The starting design is a nanobody (VHH) that sits across the strands and neighbouring loops of a DUF2185 domain-containing protein from Myroides. Every structure and outcome here is computed by structure prediction, and no binding has been measured.

Target sequence: MKIENEQENKAVITSRDIINGKSFISYVYYDEDGDWQFFDGETIKEQDAAVISIQQILTLDTSLRNLPEMEIDTCVTRNSVGDTWQIG

Starting nanobody: DVQLVESGGGLVQAGGSLGLSCAASGTLSSLGIVGWYRQAPGKQREMVATSLSRRIQNYADSAKGRFTISRDNAKNTVYLQMNSLKPEDTAVYYCNYIEYLWGDDYDDYWGQGTQVTVSS

Structure prediction before any mutation:
């Protein structure tokens, strides 16, 4: 799945720190259910999670259009905003 | 509304194993977080394990390597496999489900608990 082929109003989960610009997306998971997860690492506190749309997350970080074709249960990571995504 | 019912608790010898189940009355969202918490007498409730997905899971230090959380969304059921049990694992175990609404709003659901007693 390429993220730009998703419906704009599809719900995705991320963190408040990413929404507020306090951290950047370094971990993307196209999970076992075909849902998208966007975090700044693999550890998350439950109260830090937030649900937004595909349109909203792509507005927050346009570099997500550079994500590779994602298969179910695949994650990718990067070290900085300008880096190439690495399949994990 | 989602109702959670835990089962599988009981008395077990130290070193033994026990599997807990949590049945949900409604659909568990794939964007929701499921968890197991426990409360021993005279102590505050503490996190044991949480899971958003197979890759995003958290464990208390006391549970790492011994306990495994899992979920079966087709059955709307959450599991906790507990191995190498110790007397200090004795507690009431609670199932928890966090259903995220849009933004940072969420609903928080708790079961009634199931007693686990580990004898020495």
């Amino acid at each position: 799945m390429k993220i730009e082929n998703e419906q704009e109003n599809k719900a995705v989960i991320t963190s408040r720190d990413i929404i507020n610009g306090k951290s950047f997306i370094s971990y993307v998971y196209y999970d076992e259910d075909g849902d998208w997860q966007f975090f700044d690492g693999e550890t998350i506190k439950e109260q830090d999670a937030a649900v937004i749309s595909i349109q909203q997350i792509l507005t927050l970080d346009t570099s997500l259009r550079n994500l590779p074709e994602m298969e179910i249960d695949t994650c990718v990571t990067r070290n900085s905003v300008g880096d190439t995504w690495q399949i994990g | 509304d989602v109702q959670l019912v835990e089962s599988g608790g009981g008395l077990v010898q130290a070193g033994g194993s026990l599997g807990l189940s949590c049945a949900a009355s409604g659909t568990l969202s794939s964007l929701g977080i499921v968890g197991w918490y426990r409360q021993a007498p005279g102590k505050q409730r503490e996190m044991v394990a949480t899971s958003l997905s197979r890759r995003i899971q958290n464990y208390a230090d006391s549970a790492k390597g011994r306990f495994t959380i899992s979920r079966d969304n087709a059955k709307n059921t959450v599991y906790l496999q507990m191995n190498s049990l110790k007397p200090e694992d004795t507690a009431v175990y609670y199932c928890n489900y966090i259903e995220y609404l849009w933004g940072d709003d969420y609903d928080d659901y708790w079961g009634q608990g199931t007693q686990v007693t580990v004898s020495s």

Residues are numbered sequentially along each chain, not by an antibody scheme. The binder's CDR1 meets target A11, I13, D33 and D35. CDR2 covers target Y29, Q37 and F39 and reaches the acidic E32 and D73. CDR3 runs alongside the target strand carrying V51 and touches the helical residues R16 and E46.

What does L52F/R54L/I56V do to CDR2? Binder L52 rests on target I13, Q37 and F39, R54 forms salt bridges with target E32 and D73, and I56 touches target Y27 and I44. The variant ranks worse than the start and cannot be placed reliably. Lost charge pairing or crowding at position 52 could be responsible, but the replacements cannot be separated.

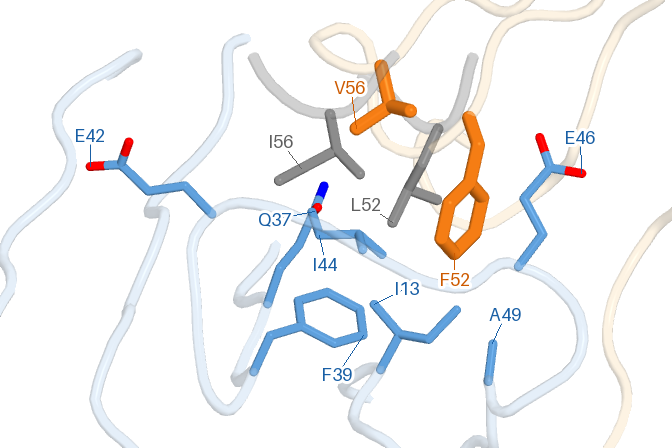
L52F and I56V near target I13, Q37, F39 and I44, with old side chains gray, new ones orange and target residues blue. The close-ups each come from a single predicted structure, whose polar contacts are dashed; some don't hold up in repeat predictions, and the text doesn't count them.

How does S30T fare in CDR1, where serine touches target D33 and hydrogen-bonds to D35? Predicted affinity is about the same, and the starting design stays. Threonine makes the same contacts, probably because it keeps the hydroxyl group.

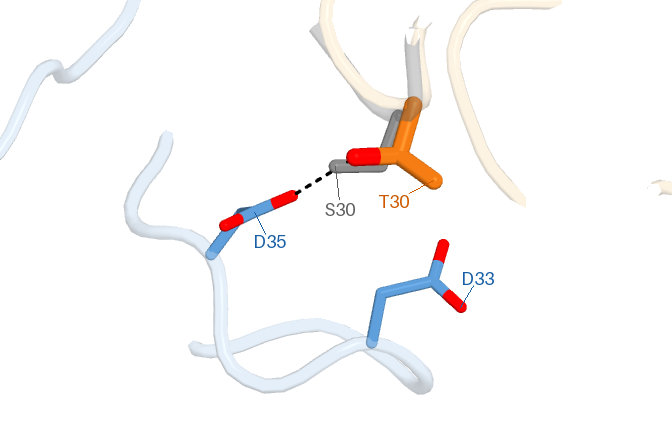
S30T beside target D33 and D35.

What follows from L52P, which replaces the leucine lying against target I13, Q37 and F39? The result is a predicted loss, with no dependable binding mode. Proline probably covers less of this largely nonpolar patch and may distort the CDR2 backbone.

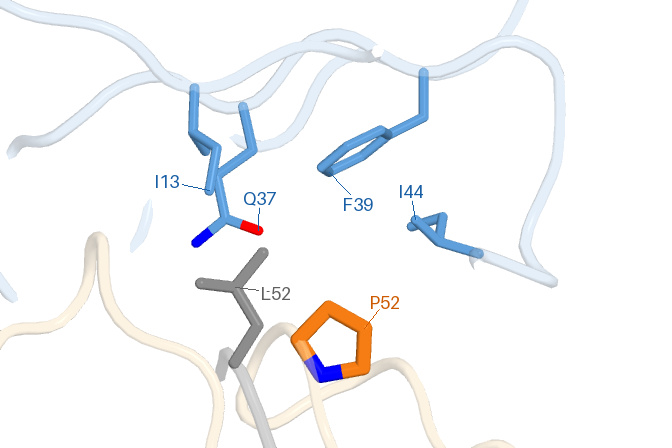
L52P with target I13, Q37, F39 and I44.

How does L31P/R54W/W102Y compare, with one replacement in each CDR? Binder L31 contacts target A11, I13 and D35, R54 pairs with target E32 and D73, and W102 covers target A11, V51, I52 and S53. It ranks worse, and its placement is uncertain. A constrained backbone, a missing charge and a smaller ring are all possible causes.

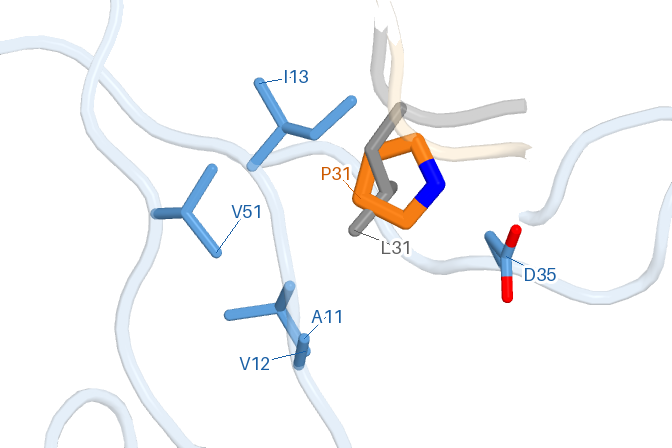
L31P among target A11, I13, D35 and V51.

What is the effect of I98E, at a CDR3 isoleucine that leans on target E46? Predicted affinity falls. No clear pose emerges, but placing one glutamate beside another plausibly causes repulsion.

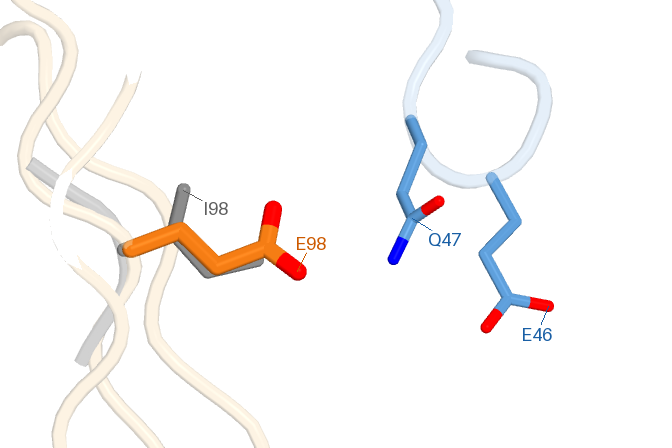
I98E next to target E46 and Q47.

What happens with L31W, where the CDR1 leucine fits against target A11, I13 and D35? This replacement is expected to reduce affinity. The modelled complex becomes unreliable, perhaps because tryptophan is too bulky for the space leucine fills.

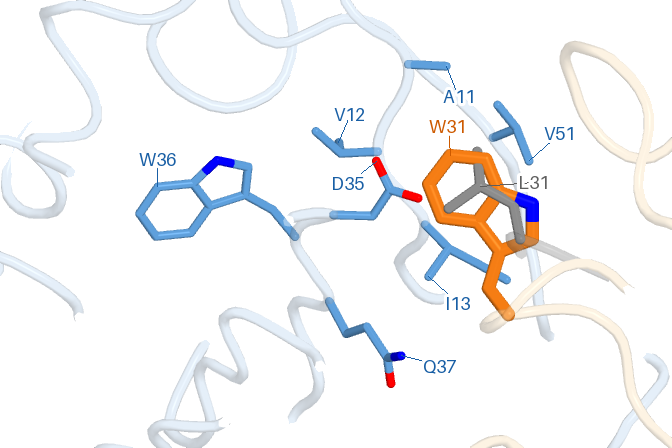
L31W with target A11, I13, D35 and W36.

How does I56T affect CDR2, where isoleucine touches target Y27 and I44? It ranks far better and becomes the best design so far. Threonine keeps contact with target I44 and hydrogen-bonds to Q37. Elsewhere, binder R55 gains a salt bridge with target D73, while binder S53 loses contact with target Y29 and binder N73 loses its bond to target D33. A small polar side chain seems to suit the nearby glutamine amide.

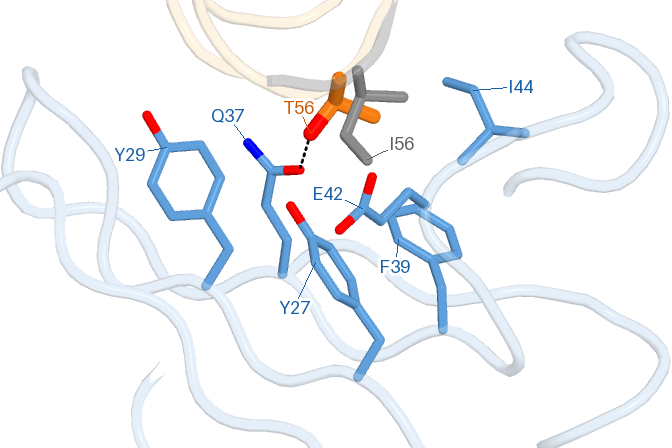
I56T near target Y27, Q37 and I44.

With T56 in place, what does D104E do to a CDR3 aspartate that forms a salt bridge with target R16? Predicted affinity rises, and the replacement is carried forward. Glutamate still lies against R16, with a backbone hydrogen bond in place of the salt bridge. Its extra length may let the loop settle differently, though the contacts do not clearly explain the gain.

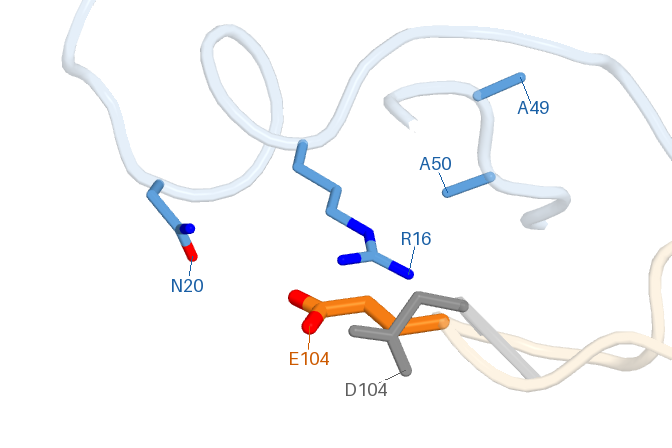
D104E beside target R16 and N20.

How does S30T behave in this background, where serine still meets target D33 and D35? The ranking is again about level, so serine stays. Threonine preserves both contacts, while binder E104 loses its backbone hydrogen bond to target R16 at no evident cost.

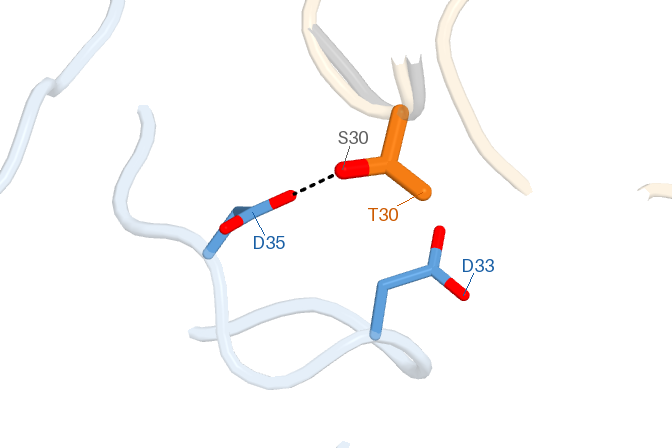
S30T with target D33 and D35.

What comes of I33V/T50H/W102M? Binder I33 touches target I44 and E46, T50 hydrogen-bonds to that same E46, and W102 spans target A11, V51, I52 and S53. The variant ranks worse. Valine only grazes E46, although histidine keeps a hydrogen bond to it and the binder's framework Y37 adds another. Methionine reaches only target V51 and I52, and binder S53 loses contact with target D31. Thinner packing overall is a likely cause.

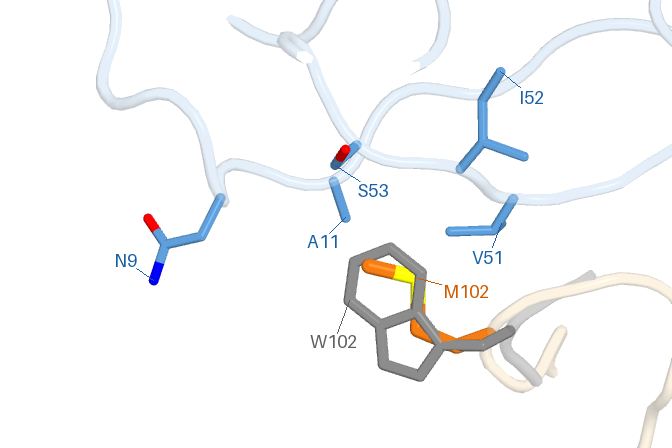
W102M near target A11, V51, I52 and S53.

What about Y100D, at a CDR3 tyrosine that lies on target I13, A49 and V51 and hydrogen-bonds to the backbone of E46? The predicted loss is large, and the binder has no trustworthy placement. Aspartate presumably leaves the nonpolar patch uncovered while bringing negative charge near target E46.

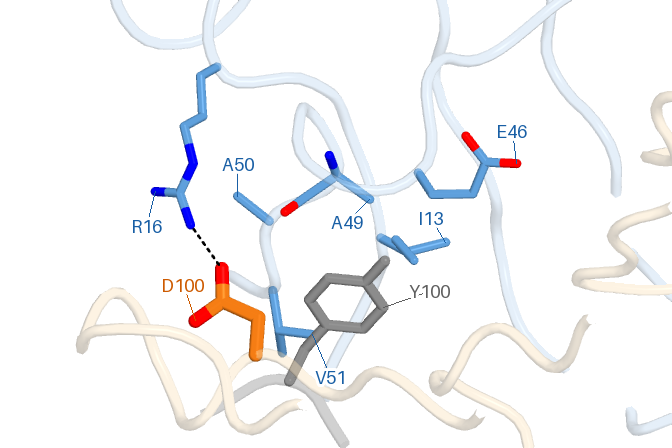
Y100D among target I13, E46, A49 and V51.

Where does L31Y/R55K/T56L rank? Binder L31 meets target A11, I13 and D35, R55 touches target Y29 and C75 and bonds to D73, and T56 hydrogen-bonds to target Q37. It ranks far worse, with an unresolved pose. Leucine cannot make threonine's hydrogen bond, and tyrosine may crowd position 31, but no single replacement can be blamed.

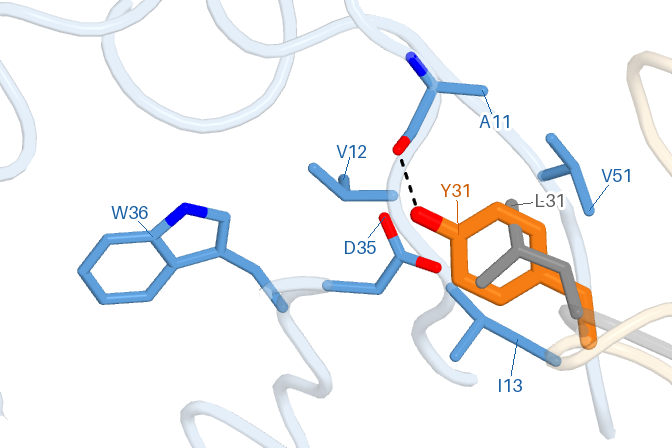
L31Y near target A11, I13, D35 and V51.

How does the design respond to S30Y/W102F/Y106Q? Binder S30 bonds to target D35, W102 covers target A11 and V51 through S53, and Y106 only brushes target R16 and Q47. Predicted affinity falls sharply, and the new contacts cannot be trusted. Added bulk at position 30 and a smaller ring at 102 may both contribute.

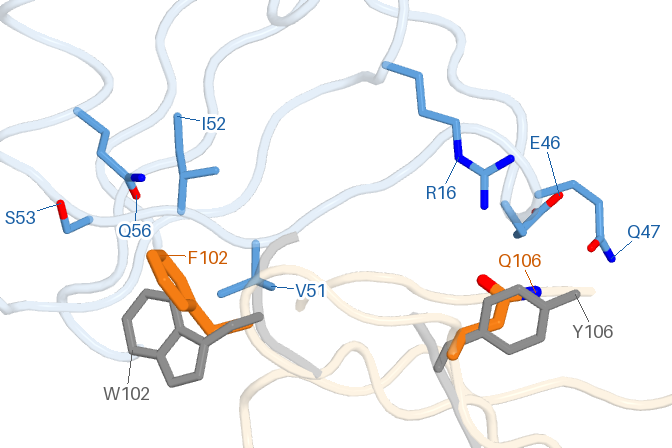
W102F and Y106Q, laid onto the earlier design's pose, with target R16, Q47, V51 and I52.

What does R55A/Y100F/G103T bring? Binder R55 pairs with target D73, Y100 bonds to the backbone of target E46, and G103 makes a backbone-to-backbone hydrogen bond with target V51. The combination is expected to reduce affinity greatly, and it yields no convincing pose. It removes a charge and a hydroxyl and puts a branched residue in place of glycine, any of which could matter.

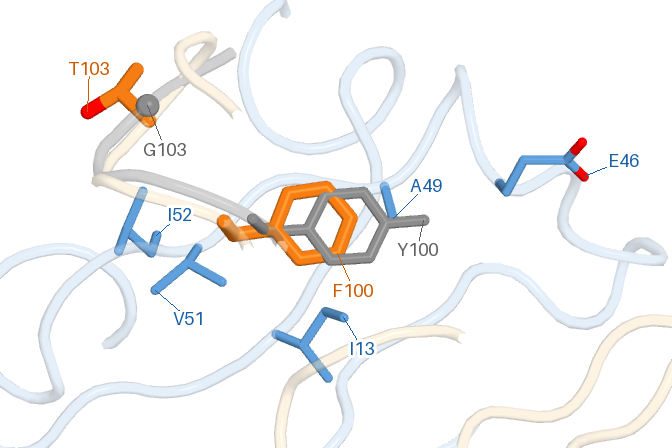
Y100F and G103T with target I13, E46, A49 and V51.

How does E104W fare, given that the glutamate rests on target R16 and shares a backbone hydrogen bond with it? It ranks worse. Tryptophan touches target R16 and I19 but lacks the hydrogen bond, suggesting that an acidic partner suits this arginine better than extra nonpolar surface does.

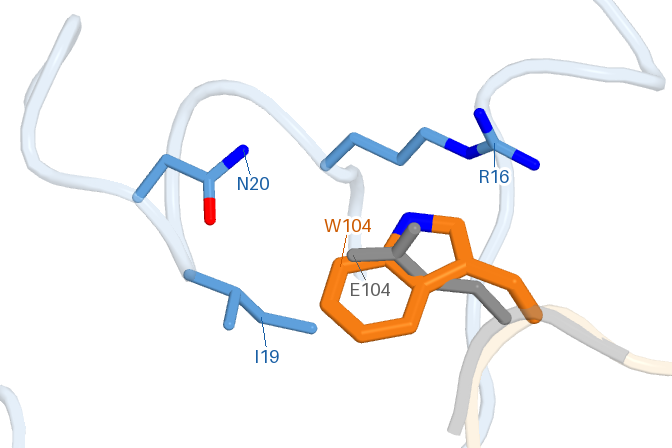
E104W beside target R16, I19 and N20.

What results from L101G, at a CDR3 leucine in only glancing contact with target V51? It brings a predicted gain and joins T56 and E104 in the best design so far. Glycine hardly reaches V51 either, so the contacts do not explain the result. Extra backbone freedom may help the neighbouring binder residues Y100 and W102 settle.

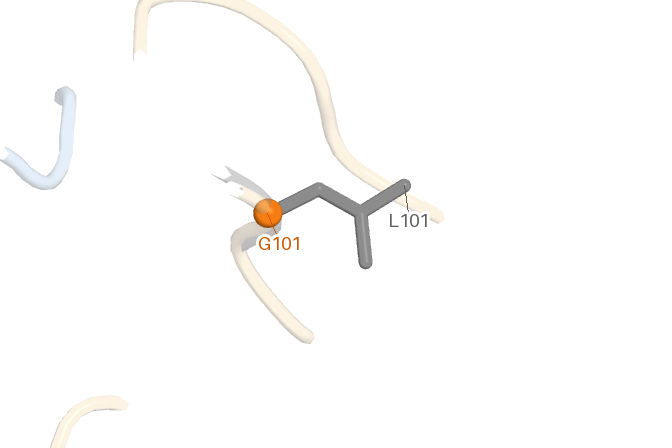
L101G in close-up, with no target residue near enough to be drawn.

What does S53Y do in CDR2, where the binder's serine touches target D31 and hydrogen-bonds to Q37? The variant ranks far worse and has no well-defined position on the target. A tyrosine ring probably cannot fit where the short serine makes its bond.

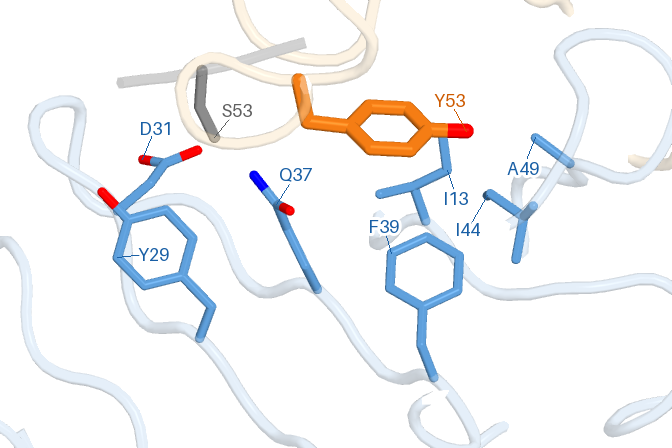
S53Y among target Y29, D31, Q37 and F39.

And G103Y, at the glycine whose backbone pairs with that of target V51? Predicted affinity falls. Tyrosine keeps the backbone bond, touches target I52 and hydrogen-bonds to target Q56, while binder L52 gains contact with target I44. These added contacts do not account for the loss; the loop may favor a conformation that glycine adopts more easily.

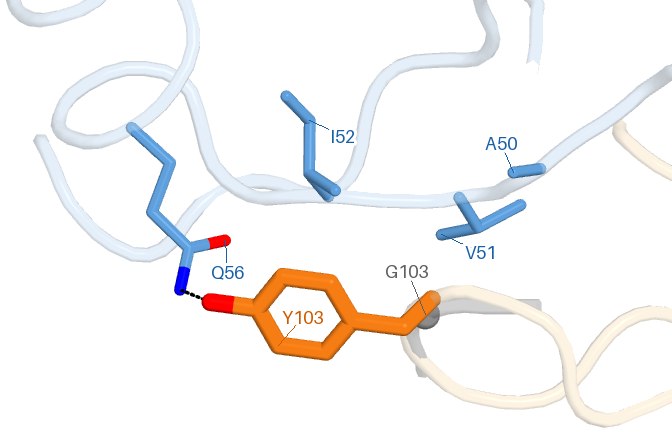
G103Y with target V51, I52 and Q56.

How does S30T/I98V/E104D compare? Binder S30 meets target D33 and D35, I98 leans on target E46, and E104 now shows both a salt bridge and a backbone hydrogen bond with target R16. Together these replacements are expected to enhance affinity, and they are kept. Each new residue preserves its predecessor's contacts, leaving the cause unclear. S30T alone is neutral in earlier backgrounds, which hints at the other replacements or their combination.

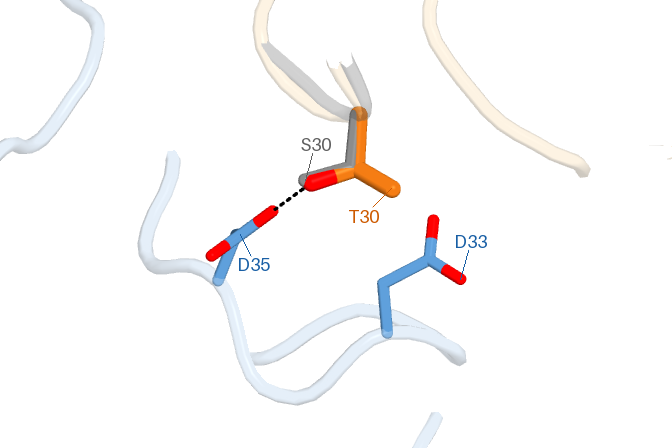
S30T next to target D33 and D35.

The best design overall is this last variant, which ranks far better than the start and has a confidently predicted interface. It carries S30T/I56T/I98V/L101G, with position 104 back at its original aspartate.

Final nanobody: DVQLVESGGGLVQAGGSLGLSCAASGTLSTLGIVGWYRQAPGKQREMVATSLSRRTQNYADSAKGRFTISRDNAKNTVYLQMNSLKPEDTAVYYCNYVEYGWGDDYDDYWGQGTQVTVSS

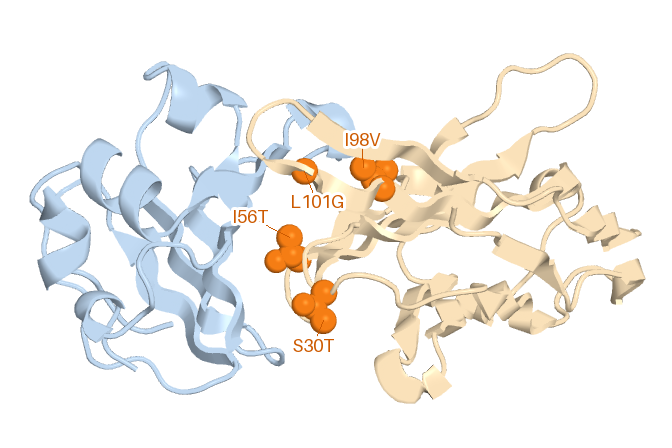
The whole final complex, with the target pale blue, the binder pale orange and side chains that differ from the start as orange spheres.

The predictions favor a binder that covers the target's nonpolar strand surface with closely fitted side chains. Binder L31 and L52 lie over target A11, I13 and F39, while the aromatic binder residues Y100 and W102 flank target V51. Glycine is preferred at binder positions 101 and 103, the latter pairing with the backbone of V51. Target Q37 is best served by small hydroxyl-bearing residues, binder S53 and T56, and I56T gives the clearest predicted gain of any single replacement.

Around this core, the predictions favor complementary polar groups: serine or threonine at binder position 30 for target D35, and an acidic residue at 104 for target R16. Binder R54 and R55 face target E32 and D73 and appear worth keeping, although they are replaced only alongside other residues. Valine or isoleucine suits binder position 98, beside target E46. The changes to avoid in the binder are large rings at 31, 53, 103 and 104, proline at 52, and negative charge at 98 or 100.